# Fitting a minibinder to a TusA family sulfurtransferase

How does a protein hold on to a surface where oily and charged groups sit side by side? Nonpolar side chains favor being covered, while charges are costly to take out of water without a partner. This mostly helical site on a sulfurtransferase TusA family protein from Pseudomonadota poses that problem to a minibinder of 93 residues. All structures and binding effects here are computed predictions, and none is measured.

Target sequence: MSRRPPSSDDPPAPSGADSPASVEVDQTLDVRSLMCPMPVLKAKVALADLAAGQVLRVLATDPHSVADFEAFCDKTGHELLSSRQNDDVFEFILRRHA

Starting binder: SEYNIEGKVRFRDDDEIEGELKSLDDVIRIVKSLKDGQTIEIETKEGDFEVKVRKEKDAKGRPIYAVKLYGATSVISEDQIRELFRIWLNLPQ

Computed backbone of the complex, before any changes:
């Protein structure tokens, strides 16, 4: 029994580096240091280079990006598979819609 | 403002590189010609609805632009709207 019950002071980590059901990423877009609305603009262009069903990983630092990518996916029909934050880096996993 | 109209601007290009350079000046001219509260929509030849721009004023009476880009919204300055379209028109396809 090497494990102890989790401490109430430890926030759960909803994402891990070794998630067993992770979606295969076809392309990574790095838009760290860009401010709204530039991350969404560049993501739109990157998704156009992918085939339907392919997966784009986006790395951003503008906190407005969380709301922006939610709205972007709602508007365009692309799927927002994951929205995660580690320190000041936001990671979005998007699937190109058909 | 009692002059709220919506306009639609289309880029006529079958080559993104050509439209990028010439379309930037045309787009900026159109955006600068907006009246307060006036809205335009700018889309590519493919017909995607991509950018909606509404001219407004800040508390000091300076022009600002409410921009909707693929569902994302922001309020930006005239200089920032230039950079947005510069990048958008220059992205490779």
């Amino acid at each position: 029994m090497s494990r102890r019950p989790p401490s109430s002071d430890d926030p759960p980590a909803p994402s891990g580096a070794d998630s067993p059901a992770s979606v295969e990423v076809d392309q990574t877009l790095d838009v760290r240091s860009l401010m709204c609305p530039m991350p969404v603009l560049k993501a739109k262009v990157a998704l156009a280079d992918l085939a339907a069903g392919q997966v784009l990983r986006v790395l951003a630092t503008d906190p407005h990006s969380v709301a922006d990518f939610e709205a972007f996916c709602d508007k365009t029909g692309h799927e927002l598979l994951s929205s995660r934050q580690n320190d000041d880096v936001f990671e979005f996993i998007l699937r190109r819609h058909a | 403002s009692e002059y709220n109209i919506e306009g639609k601007v289309r880029f006529r290009d079958d080559d993104e590189i050509e439209g990028e350079l010439k379309s930037l000046d045309d787009v900026i001219r159109i955006v600068k010609s907006l009246k307060d509260g006036q809205t335009i929509e700018i889309e590519t030849k493919e017909g995607d609805f991509e950018v909606k721009v509404r001219k407004e004023k800040d508390a000091k009476g300076r022009p600002i632009y409410a921009v909707k880009l693929y569902g994302a919204t922001s309020v930006i300055s005239e200089d920032q709207i230039r950079e947005l379209f510069r990048i958008w028109l220059n992205l490779p396809q």

The target offers a nonpolar patch of Pro37, Met38, Val40, Leu41 and Val45, alongside the charged Lys42, Lys44, Asp68 and Lys75. At the start, binder Leu69, Leu84, Ile87, Trp88 and Leu91 gather on that patch. Binder Tyr70 and Ala72 both meet target Val40, and binder Asp48 forms a salt bridge with target Lys44.

Each step makes one substitution in the reference, the best design so far, and is judged against it.

## Serine 74 to methionine

Would changing serine 74 to methionine tighten or loosen the grip on the target?

Prediction: Loosen it.

Binder Ser74, on the fifth strand, only grazes target Cys36 and Pro37. With methionine, the binder cannot be placed reliably, so there are no new contacts to read. The longer side chain may lack room beside this target loop. The starting design remains the reference.

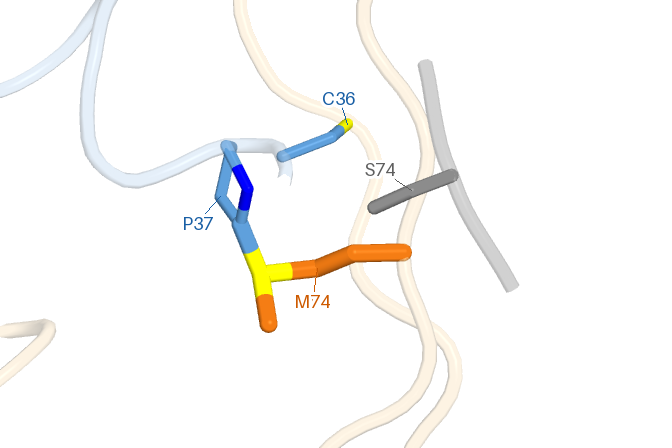
Serine 74 to methionine, with the old side chain in gray, the new one in orange, and target Cys36 and Pro37 in blue. Dashes in these pictures mark polar contacts in a single prediction; only those that persist from model to model count as bonds in the text.

## Alanine 72 to isoleucine

Is changing alanine 72 to isoleucine harmful or helpful?

Prediction: Helpful, apparently, and by a wide margin.

Both side chains rest against target Val40 and Asp68 from the fifth strand, but the larger isoleucine plausibly fills the space better. Binder Phe49 also gains contact with target Lys75 and binder Ser74 with target Pro37, while binder Leu91 leaves target Val45. This variant becomes the reference.

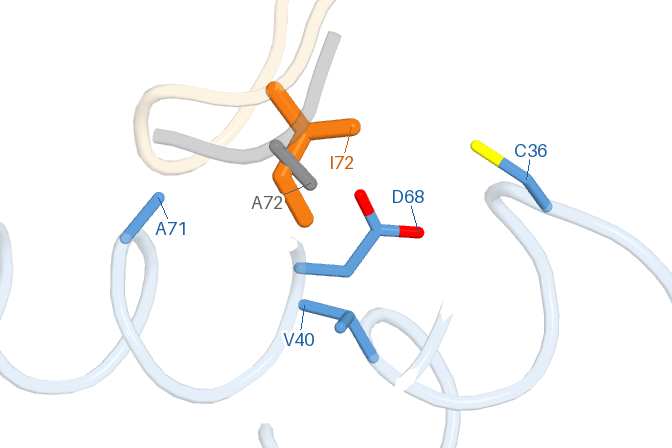
Alanine 72 to isoleucine, with target Cys36, Val40, Asp68 and Ala71.

## Valine 75 to glutamate

Is changing valine 75 to glutamate likely to hurt the interaction with the target?

Prediction: No, the interaction probably stays the same.

This position is also on the fifth strand, yet neither residue keeps a lasting contact with the target, which may be why a new charge matters so little. The reference keeps valine.

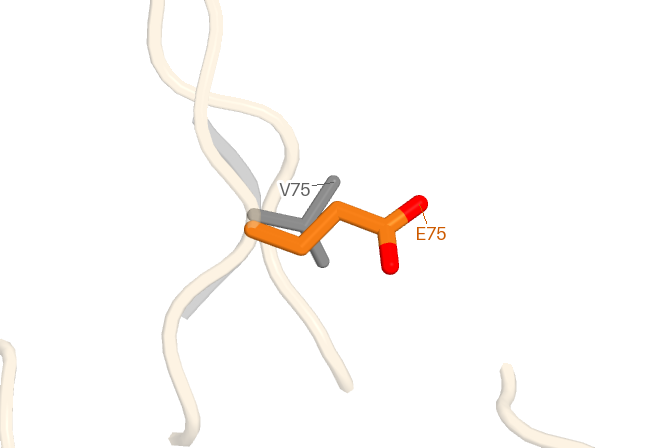
Valine 75 to glutamate, with no target residue near enough to draw.

## Phenylalanine 49 to aspartate

Would changing phenylalanine 49 to aspartate tighten or loosen the grip?

Prediction: Tighten it, considerably.

Phe49, in a binder loop, lies against target Lys75 and Thr76. Aspartate trades that packing for a salt bridge with target Lys44. A carboxylate seems to suit this lysine-bearing area better than an aromatic ring does. Asp49 joins Ile72 in the reference.

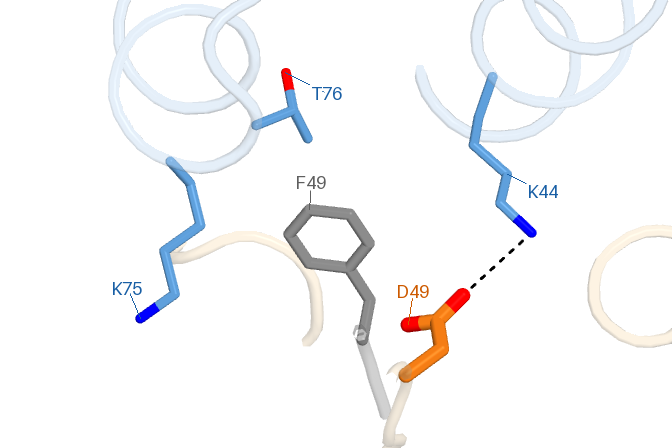
Phenylalanine 49 to aspartate, with target Lys44, Lys75 and Thr76.

## Glutamate 83 to glutamine

Is changing glutamate 83 to glutamine harmful or helpful?

Prediction: Harmful, apparently.

On the binder's second helix, Glu83 brushes target Met38, whereas glutamine settles against it. Closer packing does not explain the decline. One possibility is that the negative charge is useful near the target's lysines. Glutamate stays.

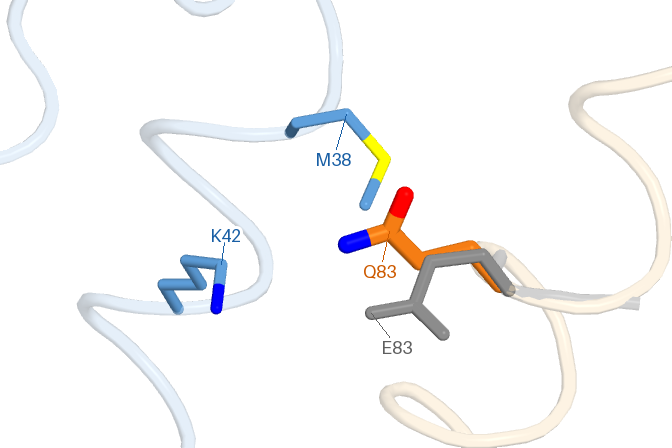
Glutamate 83 to glutamine, with target Met38 and Lys42.

## Tyrosine 70 to glutamate

Should we expect changing tyrosine 70 to glutamate to hurt the interaction?

Prediction: Yes, it likely does.

From a binder loop, Tyr70 lies against target Val40, Lys44 and Phe72. Glutamate keeps the latter two and forms a salt bridge with Lys44, but gives up Val40. Elsewhere, binder Ile72 reaches target Pro37, and binder Leu91 reaches target Lys44 and Val45. The ring's broad surface seems worth more than these gains, and tyrosine is retained.

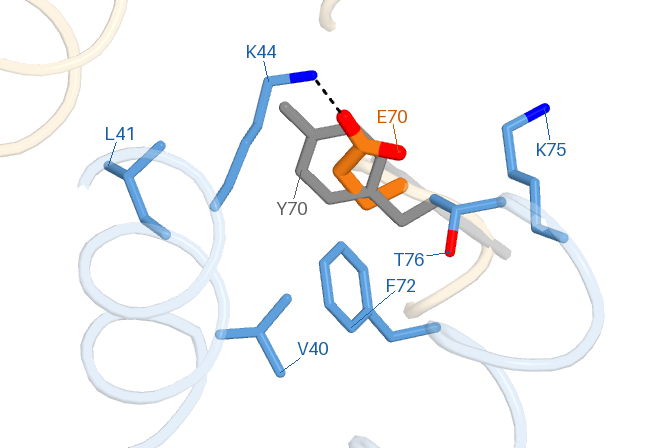
Tyrosine 70 to glutamate, with target residues including Val40, Lys44 and Phe72.

## Isoleucine 72 to glutamine

Would changing isoleucine 72 to glutamine tighten or loosen the hold on the target?

Prediction: Loosen it.

Glutamine still touches target Asp68 but exchanges target Val40 for Ala67. Binder Tyr70 shifts from target Lys44 to Lys75, and binder Ser74 loses target Pro37. Taken with alanine, this suggests that position 72 needs nonpolar bulk against the target's valine. Ile72 stays.

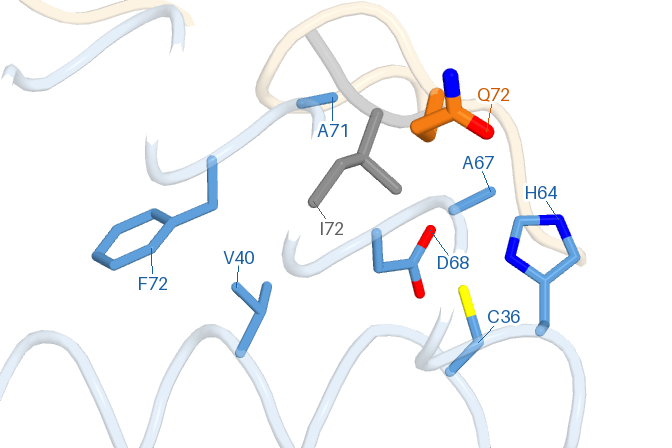
Isoleucine 72 to glutamine, with target residues including Val40, Ala67 and Asp68.

## Serine 74 to alanine

Is changing serine 74 to alanine harmful or helpful?

Prediction: Neither, apparently.

In the current reference, binder Ser74 sits against target Cys36 and Pro37. Alanine does the same, and binder Ile72 adds a contact with that proline. Given the methionine result, small size probably matters more here than the hydroxyl. The reference is unchanged.

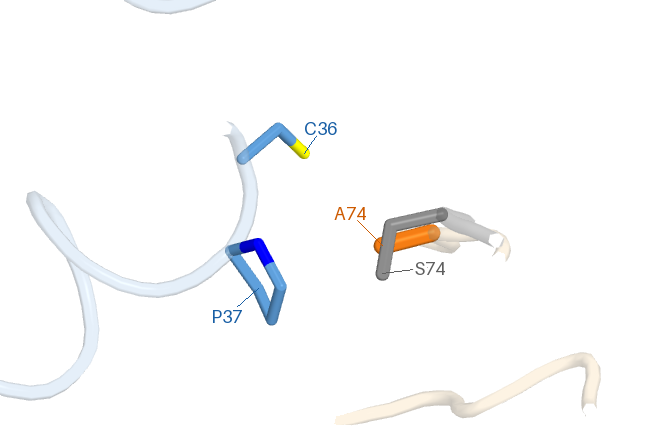
Serine 74 to alanine, with target Cys36 and Pro37.

## Glutamate 83 to tryptophan

Is changing glutamate 83 to tryptophan likely to hurt the interaction?

Prediction: Yes, it likely hurts it.

Tryptophan leans on target Met38, which glutamate only skims. Two very different neutral residues now add this contact and still fare worse, pointing tentatively to the lost charge. Glu83 is kept.

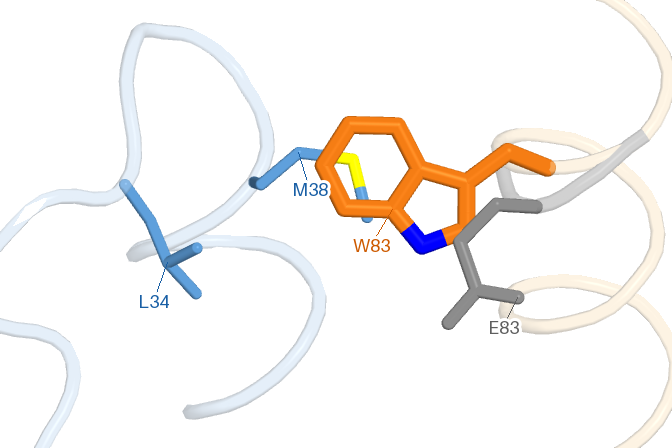
Glutamate 83 to tryptophan, with target Leu34 and Met38.

## Leucine 69 to aspartate

Would changing leucine 69 to aspartate tighten or loosen the grip?

Prediction: Loosen it, severely.

Leu69, on the binder's fourth strand, presses against target Leu41, which aspartate hardly reaches. Binder Tyr70 also trades target Val40 for Thr76. A charge beside the oily patch probably sheds water without finding a partner. The reference keeps leucine.

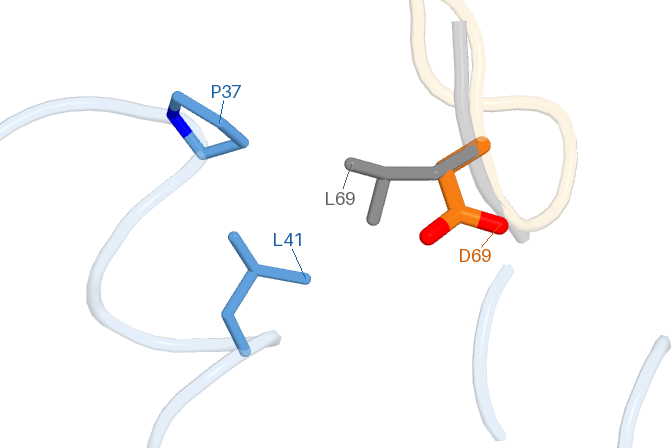
Leucine 69 to aspartate, with target Pro37 and Leu41.

## Asparagine 90 to tryptophan

Is changing asparagine 90 to tryptophan harmful or helpful?

Prediction: Very harmful, apparently.

Asn90, in a binder loop, lightly touches target Val45. Tryptophan finds no stable partner on the target, although binder Leu91 gains target Lys44 and Val45. These contacts do not account for so large a decline; perhaps the bulky ring disturbs the loop. Asn90 stays.

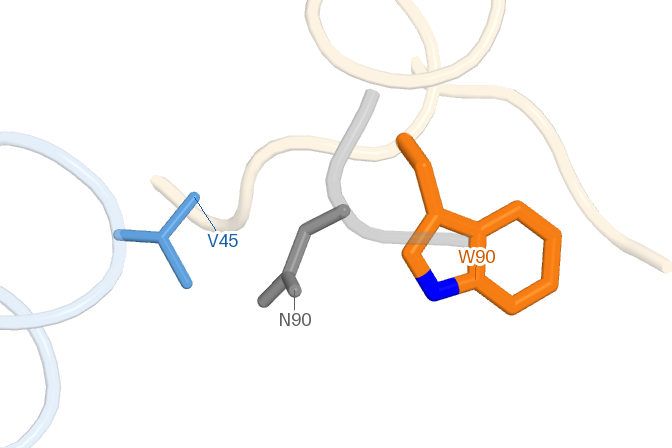
Asparagine 90 to tryptophan, with target Val45.

## Isoleucine 87 to leucine

Should we expect changing isoleucine 87 to leucine to hurt the interaction?

Prediction: No, it should actually help.

From the binder's second helix, Ile87 contacts target Met38, Leu41 and Lys42. Leucine keeps the latter two and reaches Val45 in place of Met38. Binder Trp88 gains a backbone hydrogen bond with target Lys44, while binder Tyr70 exchanges target Val40 for Thr76. The two side chains are isomers, so moving the branch outward may simply fit the target helix better. Leu87 enters the reference.

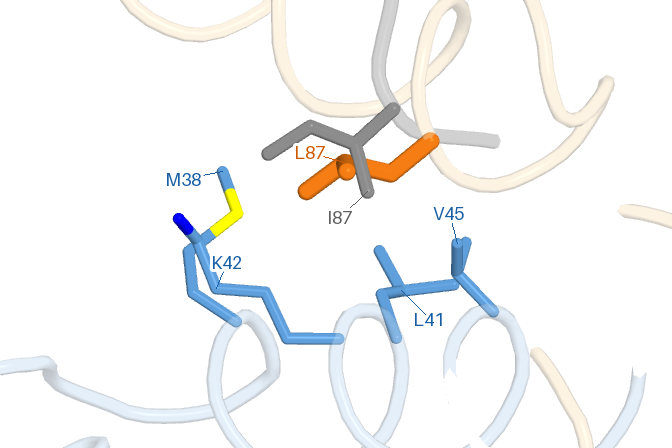
Isoleucine 87 to leucine, with target Met38, Leu41, Lys42 and Val45.

## Leucine 69 to valine

Would changing leucine 69 to valine tighten or loosen the grip?

Prediction: Neither, likely.

Leucine's packing against target Leu41 gives way to glancing contacts with Pro37 and Leu41, and binder Leu84 loses target Pro37. Set beside aspartate, this suggests that nonpolar character counts for more here than a close fit. Leu69 remains.

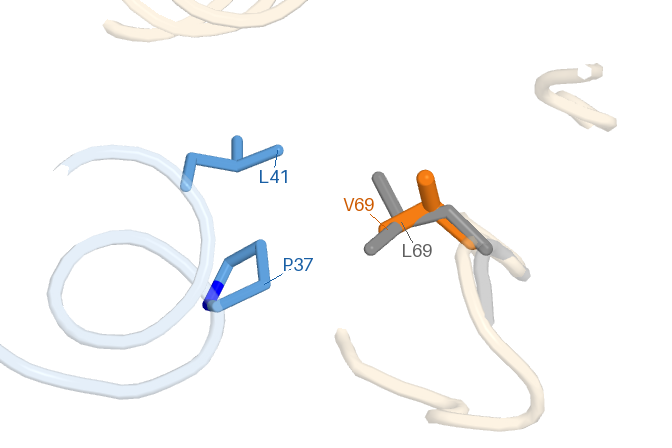
Leucine 69 to valine, with target Pro37 and Leu41.

## Leucine 84 to valine

Is changing leucine 84 to valine harmful or helpful?

Prediction: Neither, apparently.

Leu84, on the binder's second helix, spans target Pro37 and Leu41, while valine reaches only Leu41. Binder Ile76 picks up the proline and binder Leu87 gains target Met38, but binder Trp88 and Asn90 lose target Leu41 and Val45, respectively. Gains and losses may cancel, and the reference stands.

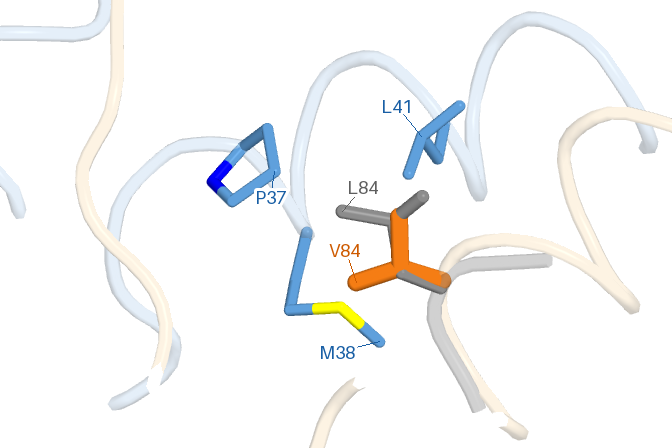
Leucine 84 to valine, with target Pro37, Met38 and Leu41.

## Leucine 69 to proline

Is changing leucine 69 to proline likely to hurt the interaction?

Prediction: Yes, it likely does.

Proline meets target Pro37 instead of Leu41. Binder Tyr70 takes up target Leu41 and hydrogen-bonds to Lys44, and binder Asp49 gains a salt bridge with target Lys75. However, binder Ser74 loses target Cys36, and binder Asn90 loses target Val45. Proline restricts the backbone and lacks an amide hydrogen, so it may distort the strand despite being nonpolar. Leucine is kept.

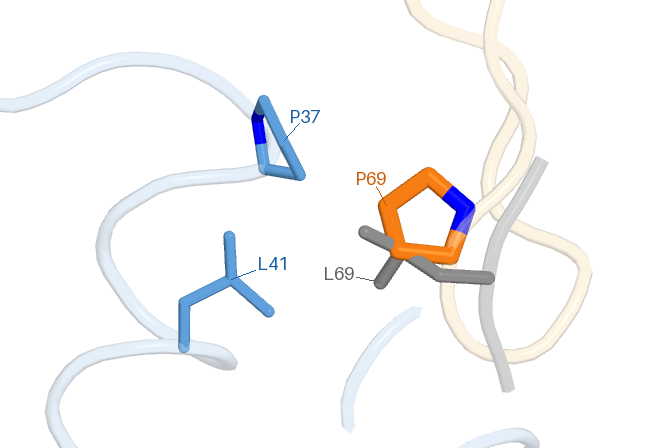
Leucine 69 to proline, with target Pro37 and Leu41.

## Glutamine 38 to glutamate

Would changing glutamine 38 to glutamate tighten or loosen the hold on the target?

Prediction: Neither, likely.

On the binder's second strand, neither side chain consistently touches the target. The added charge is presumably too remote to matter, and the reference keeps glutamine.

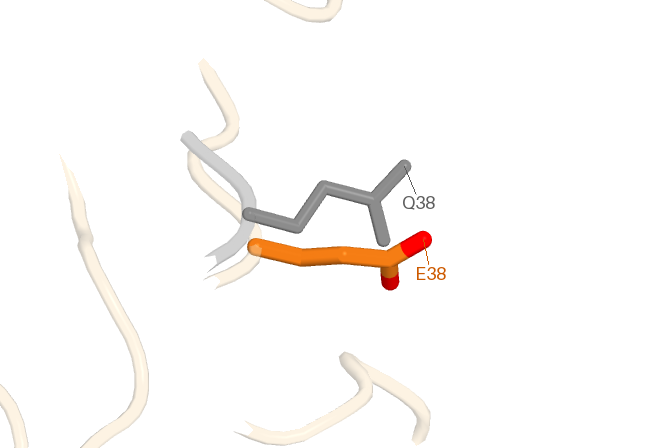
Glutamine 38 to glutamate, with no target residue near enough to draw.

## Leucine 69 to isoleucine

Is changing leucine 69 to isoleucine harmful or helpful?

Prediction: Neither, apparently.

Like valine, isoleucine replaces packing against target Leu41 with light touches on Pro37 and Leu41, and binder Leu84 again loses target Pro37. The position seems to accept nonpolar side chains that suit a strand. The reference is unchanged.

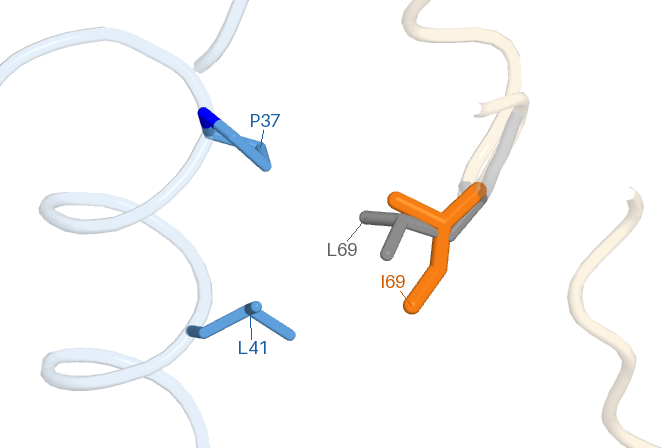
Leucine 69 to isoleucine, with target Pro37 and Leu41.

## Leucine 87 to alanine

Should we expect changing leucine 87 to alanine to hurt the interaction?

Prediction: Yes, it likely hurts it.

Binder Leu87 covers target Leu41, Lys42 and Val45, while alanine reaches only Leu41. A new salt bridge between binder Glu83 and target Lys42 seems insufficient to repay the lost packing. Leu87 stays.

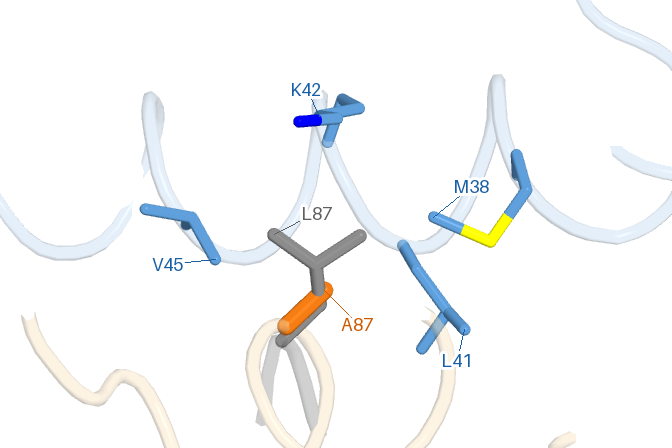
Leucine 87 to alanine, with target Met38, Leu41, Lys42 and Val45.

## What does this target want from a binder?

The best design in the series carries phenylalanine 49 to aspartate, alanine 72 to isoleucine and isoleucine 87 to leucine. It is predicted to bind far better than the start, with a confidently modelled interface.

Final binder: SEYNIEGKVRFRDDDEIEGELKSLDDVIRIVKSLKDGQTIEIETKEGDDEVKVRKEKDAKGRPIYAVKLYGITSVISEDQIRELFRLWLNLPQ

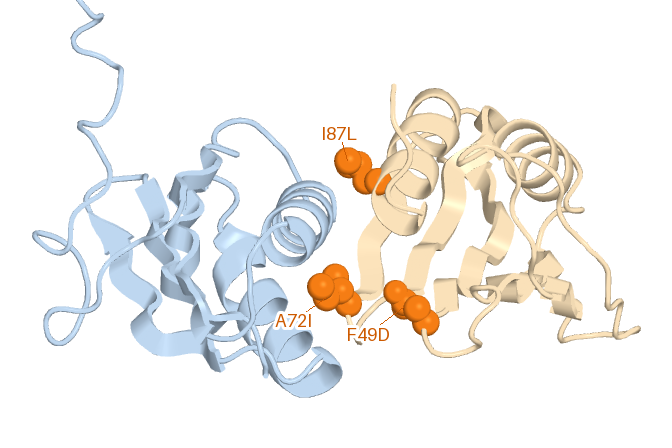
The whole final complex, with the target in pale blue, the binder in pale orange, and side chains that differ from the start as orange spheres.

The predictions favor nonpolar cover for target Leu41, supplied by binder Leu69, Leu84, Leu87 and Trp88, the last also making a backbone hydrogen bond with target Lys44. Binder position 87 prefers leucine to isoleucine or alanine. Position 69 tolerates valine or isoleucine, and position 84 tolerates valine.

Beside this core, they favor isoleucine at binder position 72 against target Val40 and Asp68, a small residue at 74 against target Cys36 and Pro37, and tyrosine at 70 across target Lys44, Phe72, Lys75 and Thr76. Acidic residues are favored at binder positions 49 and 83, though the reasons are less certain: the salt bridge Asp49 makes on introduction is not among the final design's main contacts, and neither is any contact from Glu83.

On the binder, the predictions argue against aspartate or proline at 69, glutamate at 70, glutamine at 72, methionine at 74, glutamine or tryptophan at 83, and tryptophan in place of Asn90, which ends up against target Val45. Negative charge appears useful around this site, provided it does not replace the residues covering the oily center.